# Fitting an antibody to ribosomal protein bL17

A surface made mostly of β-strands presents backbone edges, greasy side chains and charges side by side, and a binder must cover the grease without stranding the polar groups. That is the problem posed by this site on large ribosomal subunit protein bL17 from Thermotoga maritima. All structures and binding changes here are a model's predictions, not experimental observations.

Target: MRHRVKRHKLGRYGSHRKSLLRNLSREIVEHGSIVTTTAKAKALKTFMDKLVSKAIEAATTDDRARSVHLRRQINAVLGDRRLTNKLVDEIAKNYVGRRGGYVRVLRIGFRRGDAAEMSLVQLVEASSQEG

Starting antibody Fv: VH: QVQLQESGAGLVKPSETLSLTCGVAGGSIRFYFWSWIRQPPGKGLEWIGEILSEGITNYNPSLKSRVTISVDTSKSQFSLKLSSVTAADTAVYYCARLYIKNDRYAGFGYWGQGTLVTVSS VL: DIQMTQSPSILSASVGDRVTITCRASQSIRDYFAWYQQKPGKAPTLVIYDASNLFSGVPSRFSGTESGTEFTLTISSLQPDDFATYYCQQYYLFRYTFGQGTKLEIK

Predicted structure:
């Protein structure tokens, strides 16, 4: 019996939330930073910290089958092989030895119109300097 | 400690382009918003705009049509171009960076020394 | 745009005086507010951020308070180093705006 995949696939690809998180994740992988609402930023931080953690394991594990599996999982999220390879082969290497906290959220004020609180979401610099 | 220093021509002819560069030392240029702020002689402060090193820009709407801010990460510099200048653009120009505390951007905690640009024939 | 209106424009005071400077926002800005000090020929320096927090290295004689859309900078016992121009600033919207300044000068 075939399971009705449309609602589950829509929940994975077609939902506004999941499609939005994928697009925002691509921006962070491509550019290192994005500006979005604080609500989206908090969800994105949780999502991206897990994705970067996966990428670090994919880049560092001795188990080749595990490495390939993790890279496929990351690619399923990003939907872009170039960005998947960038995350695993370039970005993740900066965080080897770090235990979480790869992405930070900084509140930057409110936008005109609906007065939504906005935040910067960005990859943490390896030797970040806080003022 | 991050340090900012403005440079560029101190005299610009009307209708030409004002061009300034801010050098960033003692800290990373990446991952921060970098601003230009100006002050006409004897007057108050006006924010011109900002850039995140990843290319996100935000300009004062009153100046937006004439302003370009850019960053060169390899030189640890960011720049201002203001086109079609008039005498009203005569000011001390500052580069600045926002202070970050408690996961929040606050006011401008770091300023360059400032450079006077005079617009005159 | 959010207008920031300072008063007074000029304040004359003596060493040891308690002084207050006021800034009013044209709308609610919560605590997204800063005070700056500027001496002649120098860049502004941050004094107060988030309406009431002292910036690093600022003497404890400086304090900031807010009530609705009004913000007050207080210097409890004025020192010679405190004669300067003071600016307020909002950072509630992405478009930063400053007050016109208050010159604090020796009486």
């Amino acid at each position: 019996m075939r399971h009705r995949v449309k609602r589950h696939k829509l929940g994975r690809y077609g939902s506004h939330r999941k499609s939005l998180l994928r697009n925002l994740s691509r921006e962070i992988v491509e550019h290192g930073s994005i500006v979005t609402t604080t609500a989206k930023a908090k969800a994105l931080k949780t999502f991206m910290d897990k994705l970067v953690s996966k990428a670090i394991e994919a880049a560092t594990t001795d188990d080749r089958a595990r490495s390939v599996h993790l890279r496929r999982q990351i690619n399923a999220v990003l939907g872009d092989r170039r960005l998947t390879n960038k995350l695993v082969d370039e970005i993740a290497k900066n965080y080897v030895g770090r235990r979480g906290g790869y992405v930070r959220v900084l509140r930057i004020g409110f936008r005109r119109g609906d007065a939504a609180e906005m935040s910067l979401v960005q990859l943490v610099e390896a030797s970040s300097q806080e003022g | 400690q991050v340090q900012l220093q403005e440079s560029g021509a101190g005299l610009v002819k009307p209708s030409e382009t004002l061009s300034l560069t801010c050098g960033v030392a003692g800290g990373s240029i990446r991952f921060y918003f970098w601003s230009w702020i100006r002050q006409p002689p004897g007057k108050g402060l006006e924010w011109i705009g900002e850039i995140l090193s990843e290319g996100i820009t935000n300009y004062n709407p009153s100046l937006k049509s004439r302003v370009t801010i850019s960053v060169d990460t390899s030189k640890s510099q960011f720049s201002l171009k203001l086109s079609s200048v008039t005498a009203a653009d005569t000011a001390v120009y500052y580069c600045a960076r926002l202070y970050i505390k408690n996961d929040r951007y606050a006011g401008f905690g770091y300023w360059g020394q400032g450079t006077l640009v005079t617009v005159s024939s | 745009d959010i207008q920031m209106t300072q008063s007074p424009s000029i304040l004359s005071a003596s060493v040891g005086d308690r002084v207050t400077i006021t800034c009013r926002a044209s709308q609610s800005i919560r605590d997204y507010f800063a005070w700056y000090q500027q001496k002649p020929g120098k860049a502004p320096t941050l004094v107060i951020y988030d309406a009431s927090n002292l910036f690093s290295g600022v003497p404890s004689r400086f304090s900031g308070t807010e009530s609705g859309t009004e913000f007050t900078l207080t210097i409890s016992s004025l020192q010679p180093d405190d004669f300067a121009t003071y600016y307020c600033q909002q950072y509630y919207l992405f478009r930063y705006t400053f007050g016109q300044g208050t010159k604090l000068e020796i009486k």

HC and LC denote the antibody's heavy and light chains, each numbered sequentially. Every mutant is made from and compared with the working design, the best so far, beginning with this Fv.

## HC Ile100Glu

Q: What happens when HC Ile100 in CDR-H3 becomes an acidic glutamate?

A: The swap is predicted to be tolerated, but is not kept. Glutamate preserves isoleucine's contact with target Leu106 and adds a salt bridge to target Arg104. The cost of desolvating those charges, or the loss of CDR-H2 contacts with target His31 and Leu120, may offset the gain.

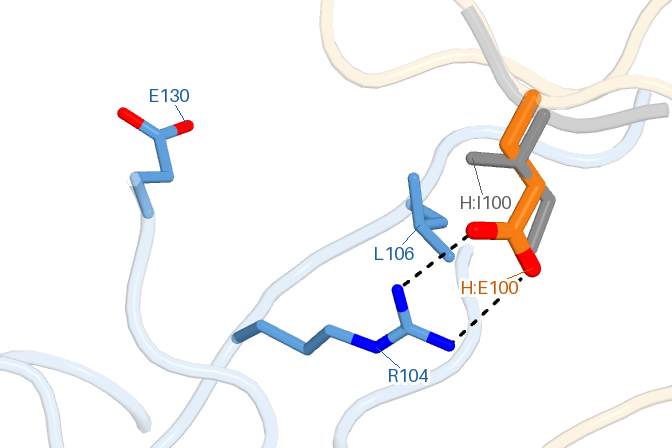
HC Ile100Glu, with the old side chain gray, the new one orange, and target Arg104, Leu106 and Glu130 blue. Dashes in these pictures mark polar contacts in a single prediction; the description keeps to bonds found in a majority of the models.

## HC Tyr105Ala and LC Arg95Pro

Q: How does HC Tyr105Ala in CDR-H3 fare alongside LC Arg95Pro in CDR-L3?

A: The pair ranks slightly lower and is dropped. Alanine retains tyrosine's backbone hydrogen bond to target Arg107 and contacts with Leu106 and Ile108, but loses Leu120. Proline removes a positive charge near target Arg112. Neither swap can be blamed individually.

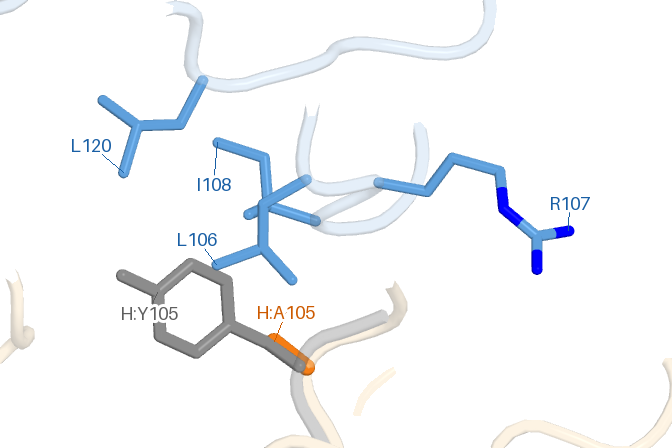
HC Tyr105Ala beside target Leu106, Arg107, Ile108 and Leu120.

## HC Tyr105Trp

Q: What if HC Tyr105 grows into tryptophan?

A: The calculation slightly disfavors it, so tyrosine stays. Tryptophan reaches the same target residues and keeps the backbone bond, while LC Phe94 loses target Met118. The larger ring may subtly disturb the surrounding fit.

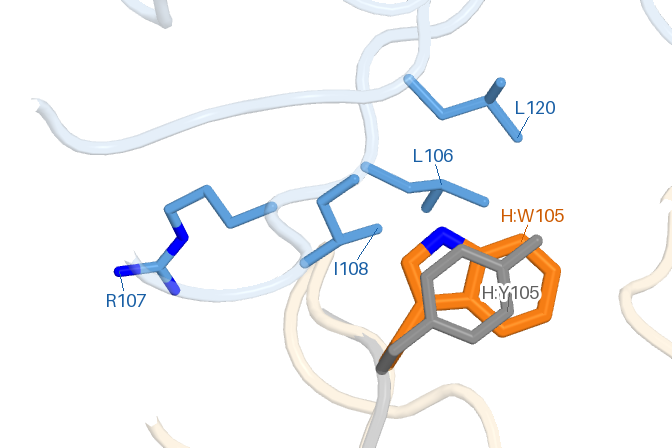
HC Tyr105Trp with target Leu106, Arg107, Ile108 and Leu120.

## LC Leu93Met

Q: Does flexible methionine differ from LC Leu93 in CDR-L3?

A: Predicted binding is about the same, and the working design stands. Leucine rests against target Phe110, whereas methionine only grazes Phe110 and Arg111, suggesting that close packing here is dispensable.

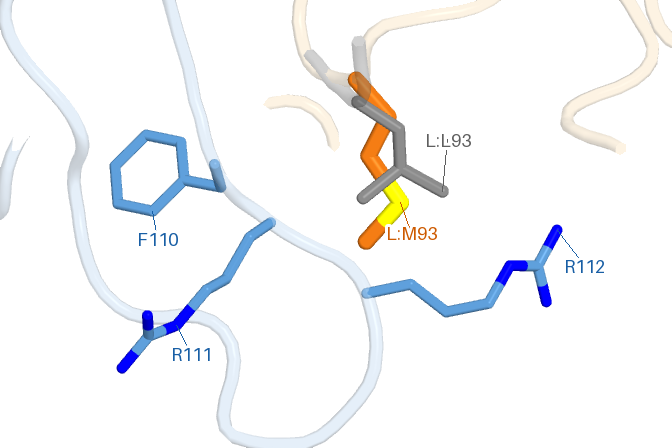
LC Leu93Met near target Phe110, Arg111 and Arg112.

## LC Phe94Ser

Q: What follows from trading LC Phe94 in CDR-L3 for small, polar serine?

A: The mutant ranks about level and is not adopted. The ring's contacts with target Val35, Ile108 and Met118 give way to a faint touch on Phe110. HC Phe33 now meets target Ile108, which may partly compensate.

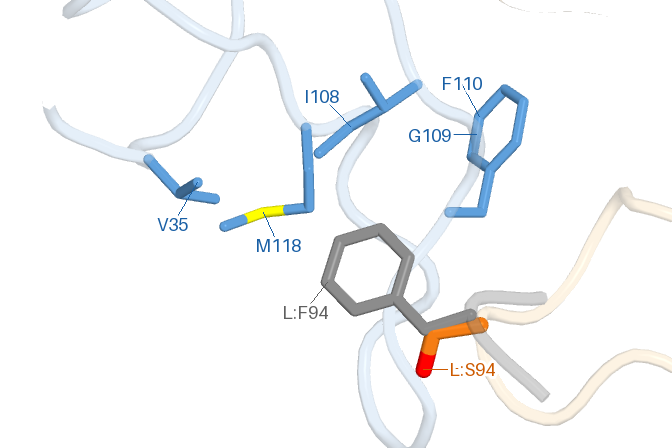
LC Phe94Ser with target Val35, Ile108, Gly109, Phe110 and Met118.

## HC Arg104Trp

Q: How does tryptophan do in place of HC Arg104 in CDR-H3?

A: It is predicted to be severely damaging and is discarded. The arginine lies against target Arg107 despite their like charges, so removing its charge might seem helpful. However, the model cannot place the mutant reliably, leaving no contacts to explain the drop.

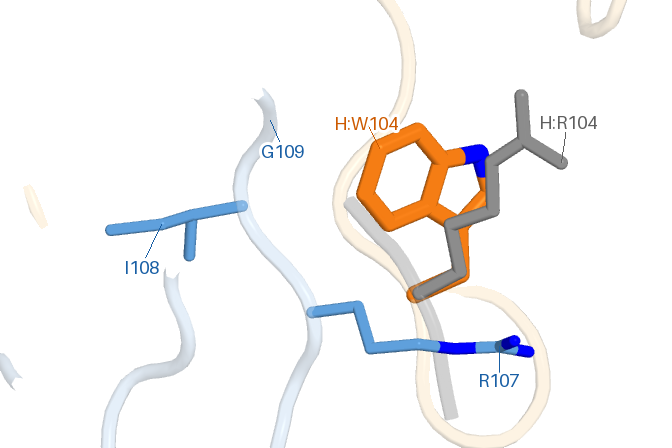
HC Arg104Trp with target Arg107, Ile108 and Gly109.

## HC Ile100Val

Q: What does shortening HC Ile100 to valine do?

A: Valine underperforms in silico and is not kept. It still meets target Leu106, but HC Asn102 loses its backbone hydrogen bond to target Arg107, and LC Tyr32 loses target Gly109. Perhaps valine fills less space than isoleucine without offering glutamate's salt bridge in return.

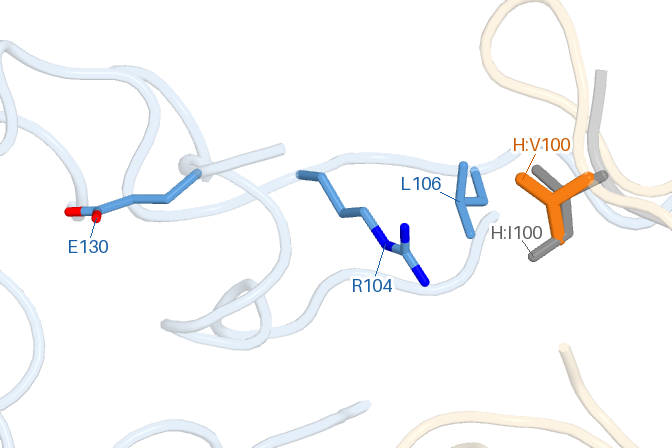
HC Ile100Val near target Arg104, Leu106 and Glu130.

## HC Tyr99Ser and LC Arg30Tyr

Q: What comes of combining HC Tyr99Ser in CDR-H3 with LC Arg30Tyr in CDR-L1?

A: Together they are predicted to diminish binding, and both are dropped. HC Tyr99 has no stable target contact, and serine only brushes target Glu130. LC Tyr30 meets target Phe110 as arginine does. The antibody shifts, separating HC Phe31 from target Gln122, and either swap could be responsible.

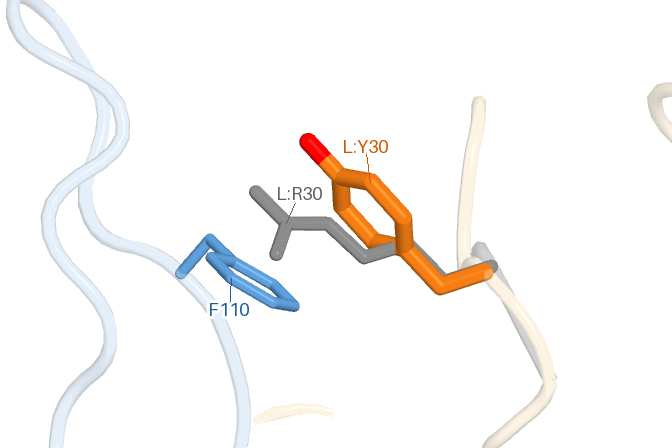
LC Arg30Tyr beside target Phe110, with the old binder superimposed on the new pose.

## HC Ile100Glu and LC Tyr32Trp

Q: How does HC Ile100Glu fare with LC Tyr32Trp in CDR-L1?

A: This mutant ranks higher and becomes the working design. Glutamate again pairs with target Arg104 and touches Leu106. Tryptophan gives up tyrosine's hydrogen bond to target Glu117, but extends its coverage from Gly109 and Phe110 to include Arg107 and Ile108. Since glutamate alone is neutral, the broader ring probably supplies the gain, by itself or in concert with glutamate.

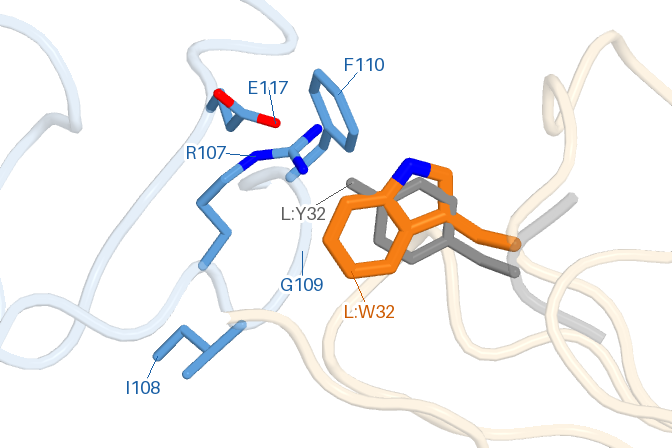
LC Tyr32Trp with target Arg107, Ile108, Gly109, Phe110 and Glu117.

## LC Phe94Leu

Q: What if LC Phe94 becomes leucine, another nonpolar residue?

A: The calculation strongly disfavors it, so phenylalanine stays. Of the ring's contacts with target Ile108, Gly109 and Met118, leucine keeps only Ile108. The antibody shifts, and HC Tyr105 loses its backbone bond to target Arg107. Serine is tolerated in the starting design, so ring loss alone is an incomplete explanation.

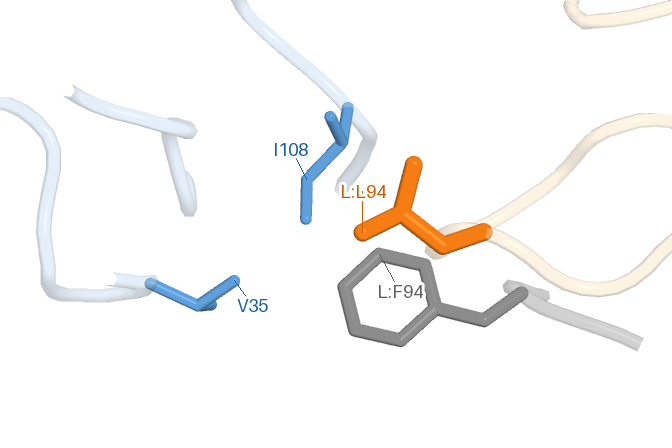
LC Phe94Leu near target Val35 and Ile108, with the old binder superimposed on the new pose.

## LC Leu93Ser

Q: How does serine compare with LC Leu93?

A: It is predicted to boost binding and joins the working design. Leucine contacts target Phe110 and Arg112, while serine scarcely reaches Phe110, and the salt bridge from LC Asp1 to target Arg112 disappears. These losses do not explain the gain, though a small polar residue may suit the loop better than leucine or methionine.

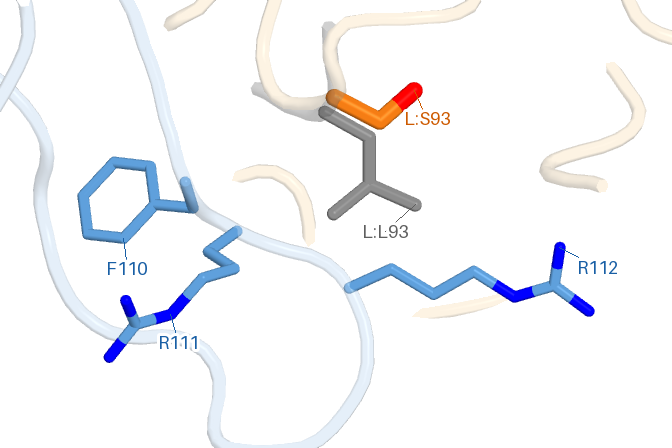
LC Leu93Ser near target Phe110, Arg111 and Arg112.

## HC Asp103Leu and HC Tyr105Leu

Q: What happens with leucine replacing both HC Asp103 and HC Tyr105 in CDR-H3?

A: The ranking hardly moves, and neither is retained. Both positions keep their hydrogen bonds to target Arg107, which join backbone to backbone and need no particular side chain. HC Leu105 also preserves the contacts with target Leu106 and Ile108.

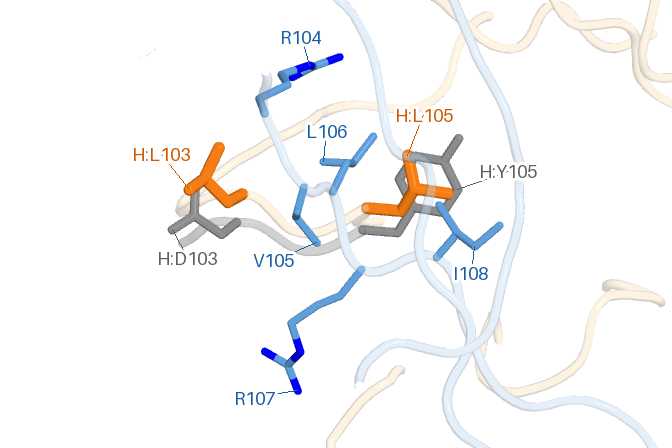
HC Asp103Leu and HC Tyr105Leu along target Arg104 through Ile108.

## HC Leu52Gln

Q: What does a polar glutamine do in place of HC Leu52 in CDR-H2?

A: It ranks lower and is set aside. Leucine lightly touches target Ser33, Leu120 and Gln122, whereas glutamine hydrogen-bonds to Ser33. That bond may not repay the cost of stripping water from the amide.

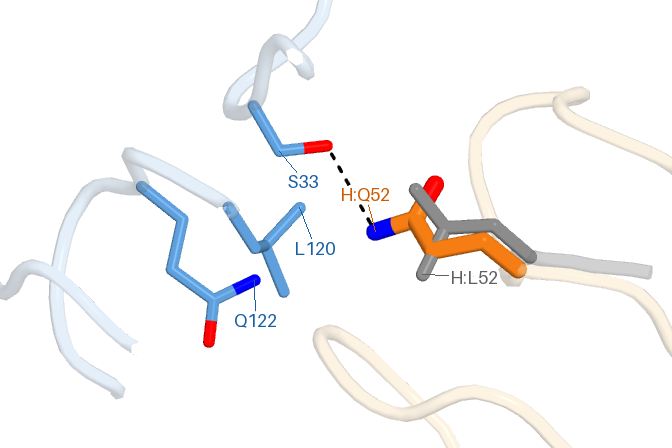
HC Leu52Gln with target Ser33, Leu120 and Gln122.

## LC Tyr92Val

Q: How does valine fare in place of LC Tyr92 in CDR-L3?

A: The swap is predicted to be damaging, so tyrosine remains. Both residues lie against target Phe110 and share a backbone hydrogen bond with it. The contacts give no clear reason, although a flat ring may cover Phe110 better.

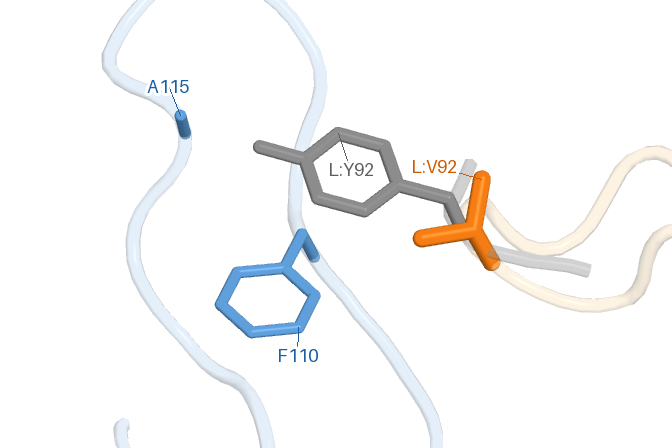
LC Tyr92Val beside target Phe110 and Ala115.

## HC Leu52Asp

Q: What if HC Leu52 becomes a charged aspartate?

A: The mutant underperforms in silico and is dropped. Of leucine's light contacts, only that with target Ser33 survives. Taken with glutamine, this suggests that polar groups are poorly suited to the spot beside target Leu120.

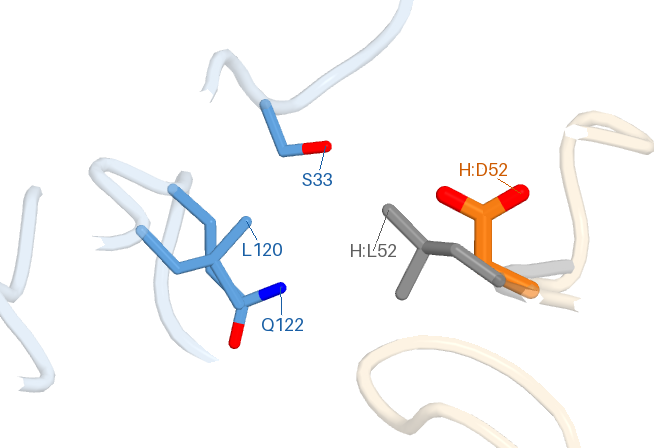
HC Leu52Asp with target Ser33, Leu120 and Gln122.

## HC Tyr105Met

Q: How does methionine compare with HC Tyr105?

A: The calculation has no real preference, so the working design is unchanged. Methionine keeps the contacts with target Leu106 and Ile108 and the backbone bond to Arg107, implying that an aromatic ring is optional here.

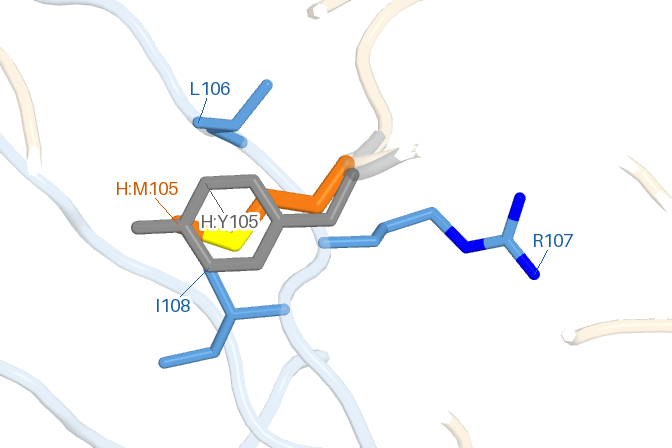
HC Tyr105Met beside target Leu106, Arg107 and Ile108.

## HC Tyr105Ile

Q: What about β-branched isoleucine in place of HC Tyr105?

A: It ranks slightly higher and is carried forward. Its contacts with target Leu106, Arg107 and Ile108 match tyrosine's. Elsewhere, HC Phe31 gains a backbone hydrogen bond to target Arg104, and HC Leu52 settles against target Leu120. Isoleucine's preference for extended backbones may help it pair with the strand.

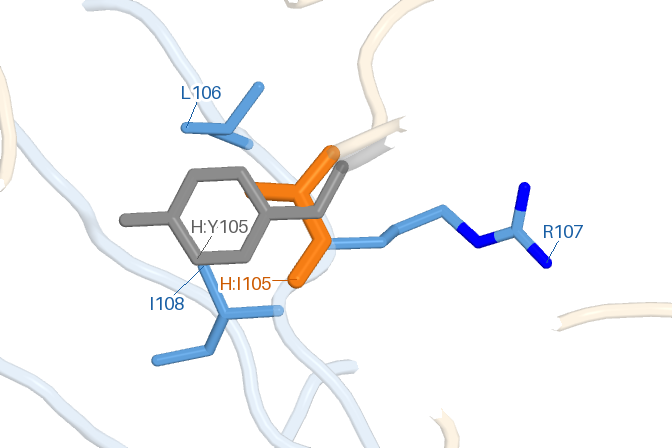
HC Tyr105Ile beside target Leu106, Arg107 and Ile108.

## HC Tyr32His

Q: What changes when HC Tyr32 in CDR-H1 becomes histidine?

A: The swap is predicted to be tolerated, and is not adopted. Tyrosine has no lasting target contact, while histidine touches and hydrogen-bonds to target Glu130. Meanwhile, HC Phe31 loses its backbone bond to target Gln122, possibly cancelling the benefit.

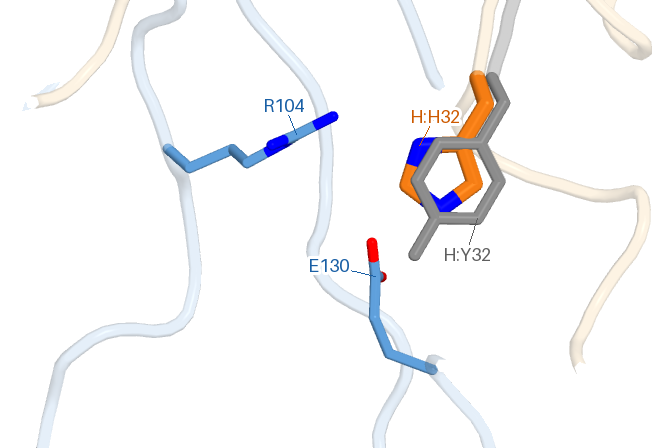
HC Tyr32His near target Arg104 and Glu130.

## HC Ile100Glu, HC Tyr105Ile, LC Tyr32Trp and LC Leu93Ser together

The best design carries these four swaps, ranks far higher than the start and has a confidently predicted interface.

Final sequence: VH: QVQLQESGAGLVKPSETLSLTCGVAGGSIRFYFWSWIRQPPGKGLEWIGEILSEGITNYNPSLKSRVTISVDTSKSQFSLKLSSVTAADTAVYYCARLYEKNDRIAGFGYWGQGTLVTVSS VL: DIQMTQSPSILSASVGDRVTITCRASQSIRDWFAWYQQKPGKAPTLVIYDASNLFSGVPSRFSGTESGTEFTLTISSLQPDDFATYYCQQYYSFRYTFGQGTKLEIK

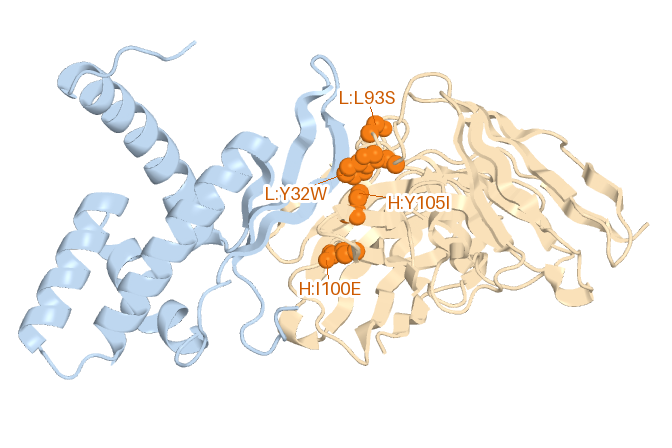
The whole final complex, with the target pale blue, the binder pale orange and side chains that differ from the start as orange spheres.

## What this target wants from a binder

The predictions favor a binder that follows the target strand from Leu106 to Phe110. The backbones of HC Asp103 and HC Ile105 bond to target Arg107, and that of LC Tyr92 to target Phe110. HC Phe31 holds a further patch around target Gln122.

For side chains, the predictions favor broad aromatics at LC 32 and LC 92, small serine at LC 93, nonpolar leucine at HC 52 and, narrowly, isoleucine at HC 105. Glutamate at HC 100 complements target Arg104, though it brings no computed gain alone.

They argue against glutamine or aspartate at HC 52, valine at HC 100 or LC 92, extra bulk at HC 105 and, most strongly, HC Arg104Trp and LC Phe94Leu. On this surface, a new hydrogen bond need not improve predicted binding, and a conservative swap need not preserve it.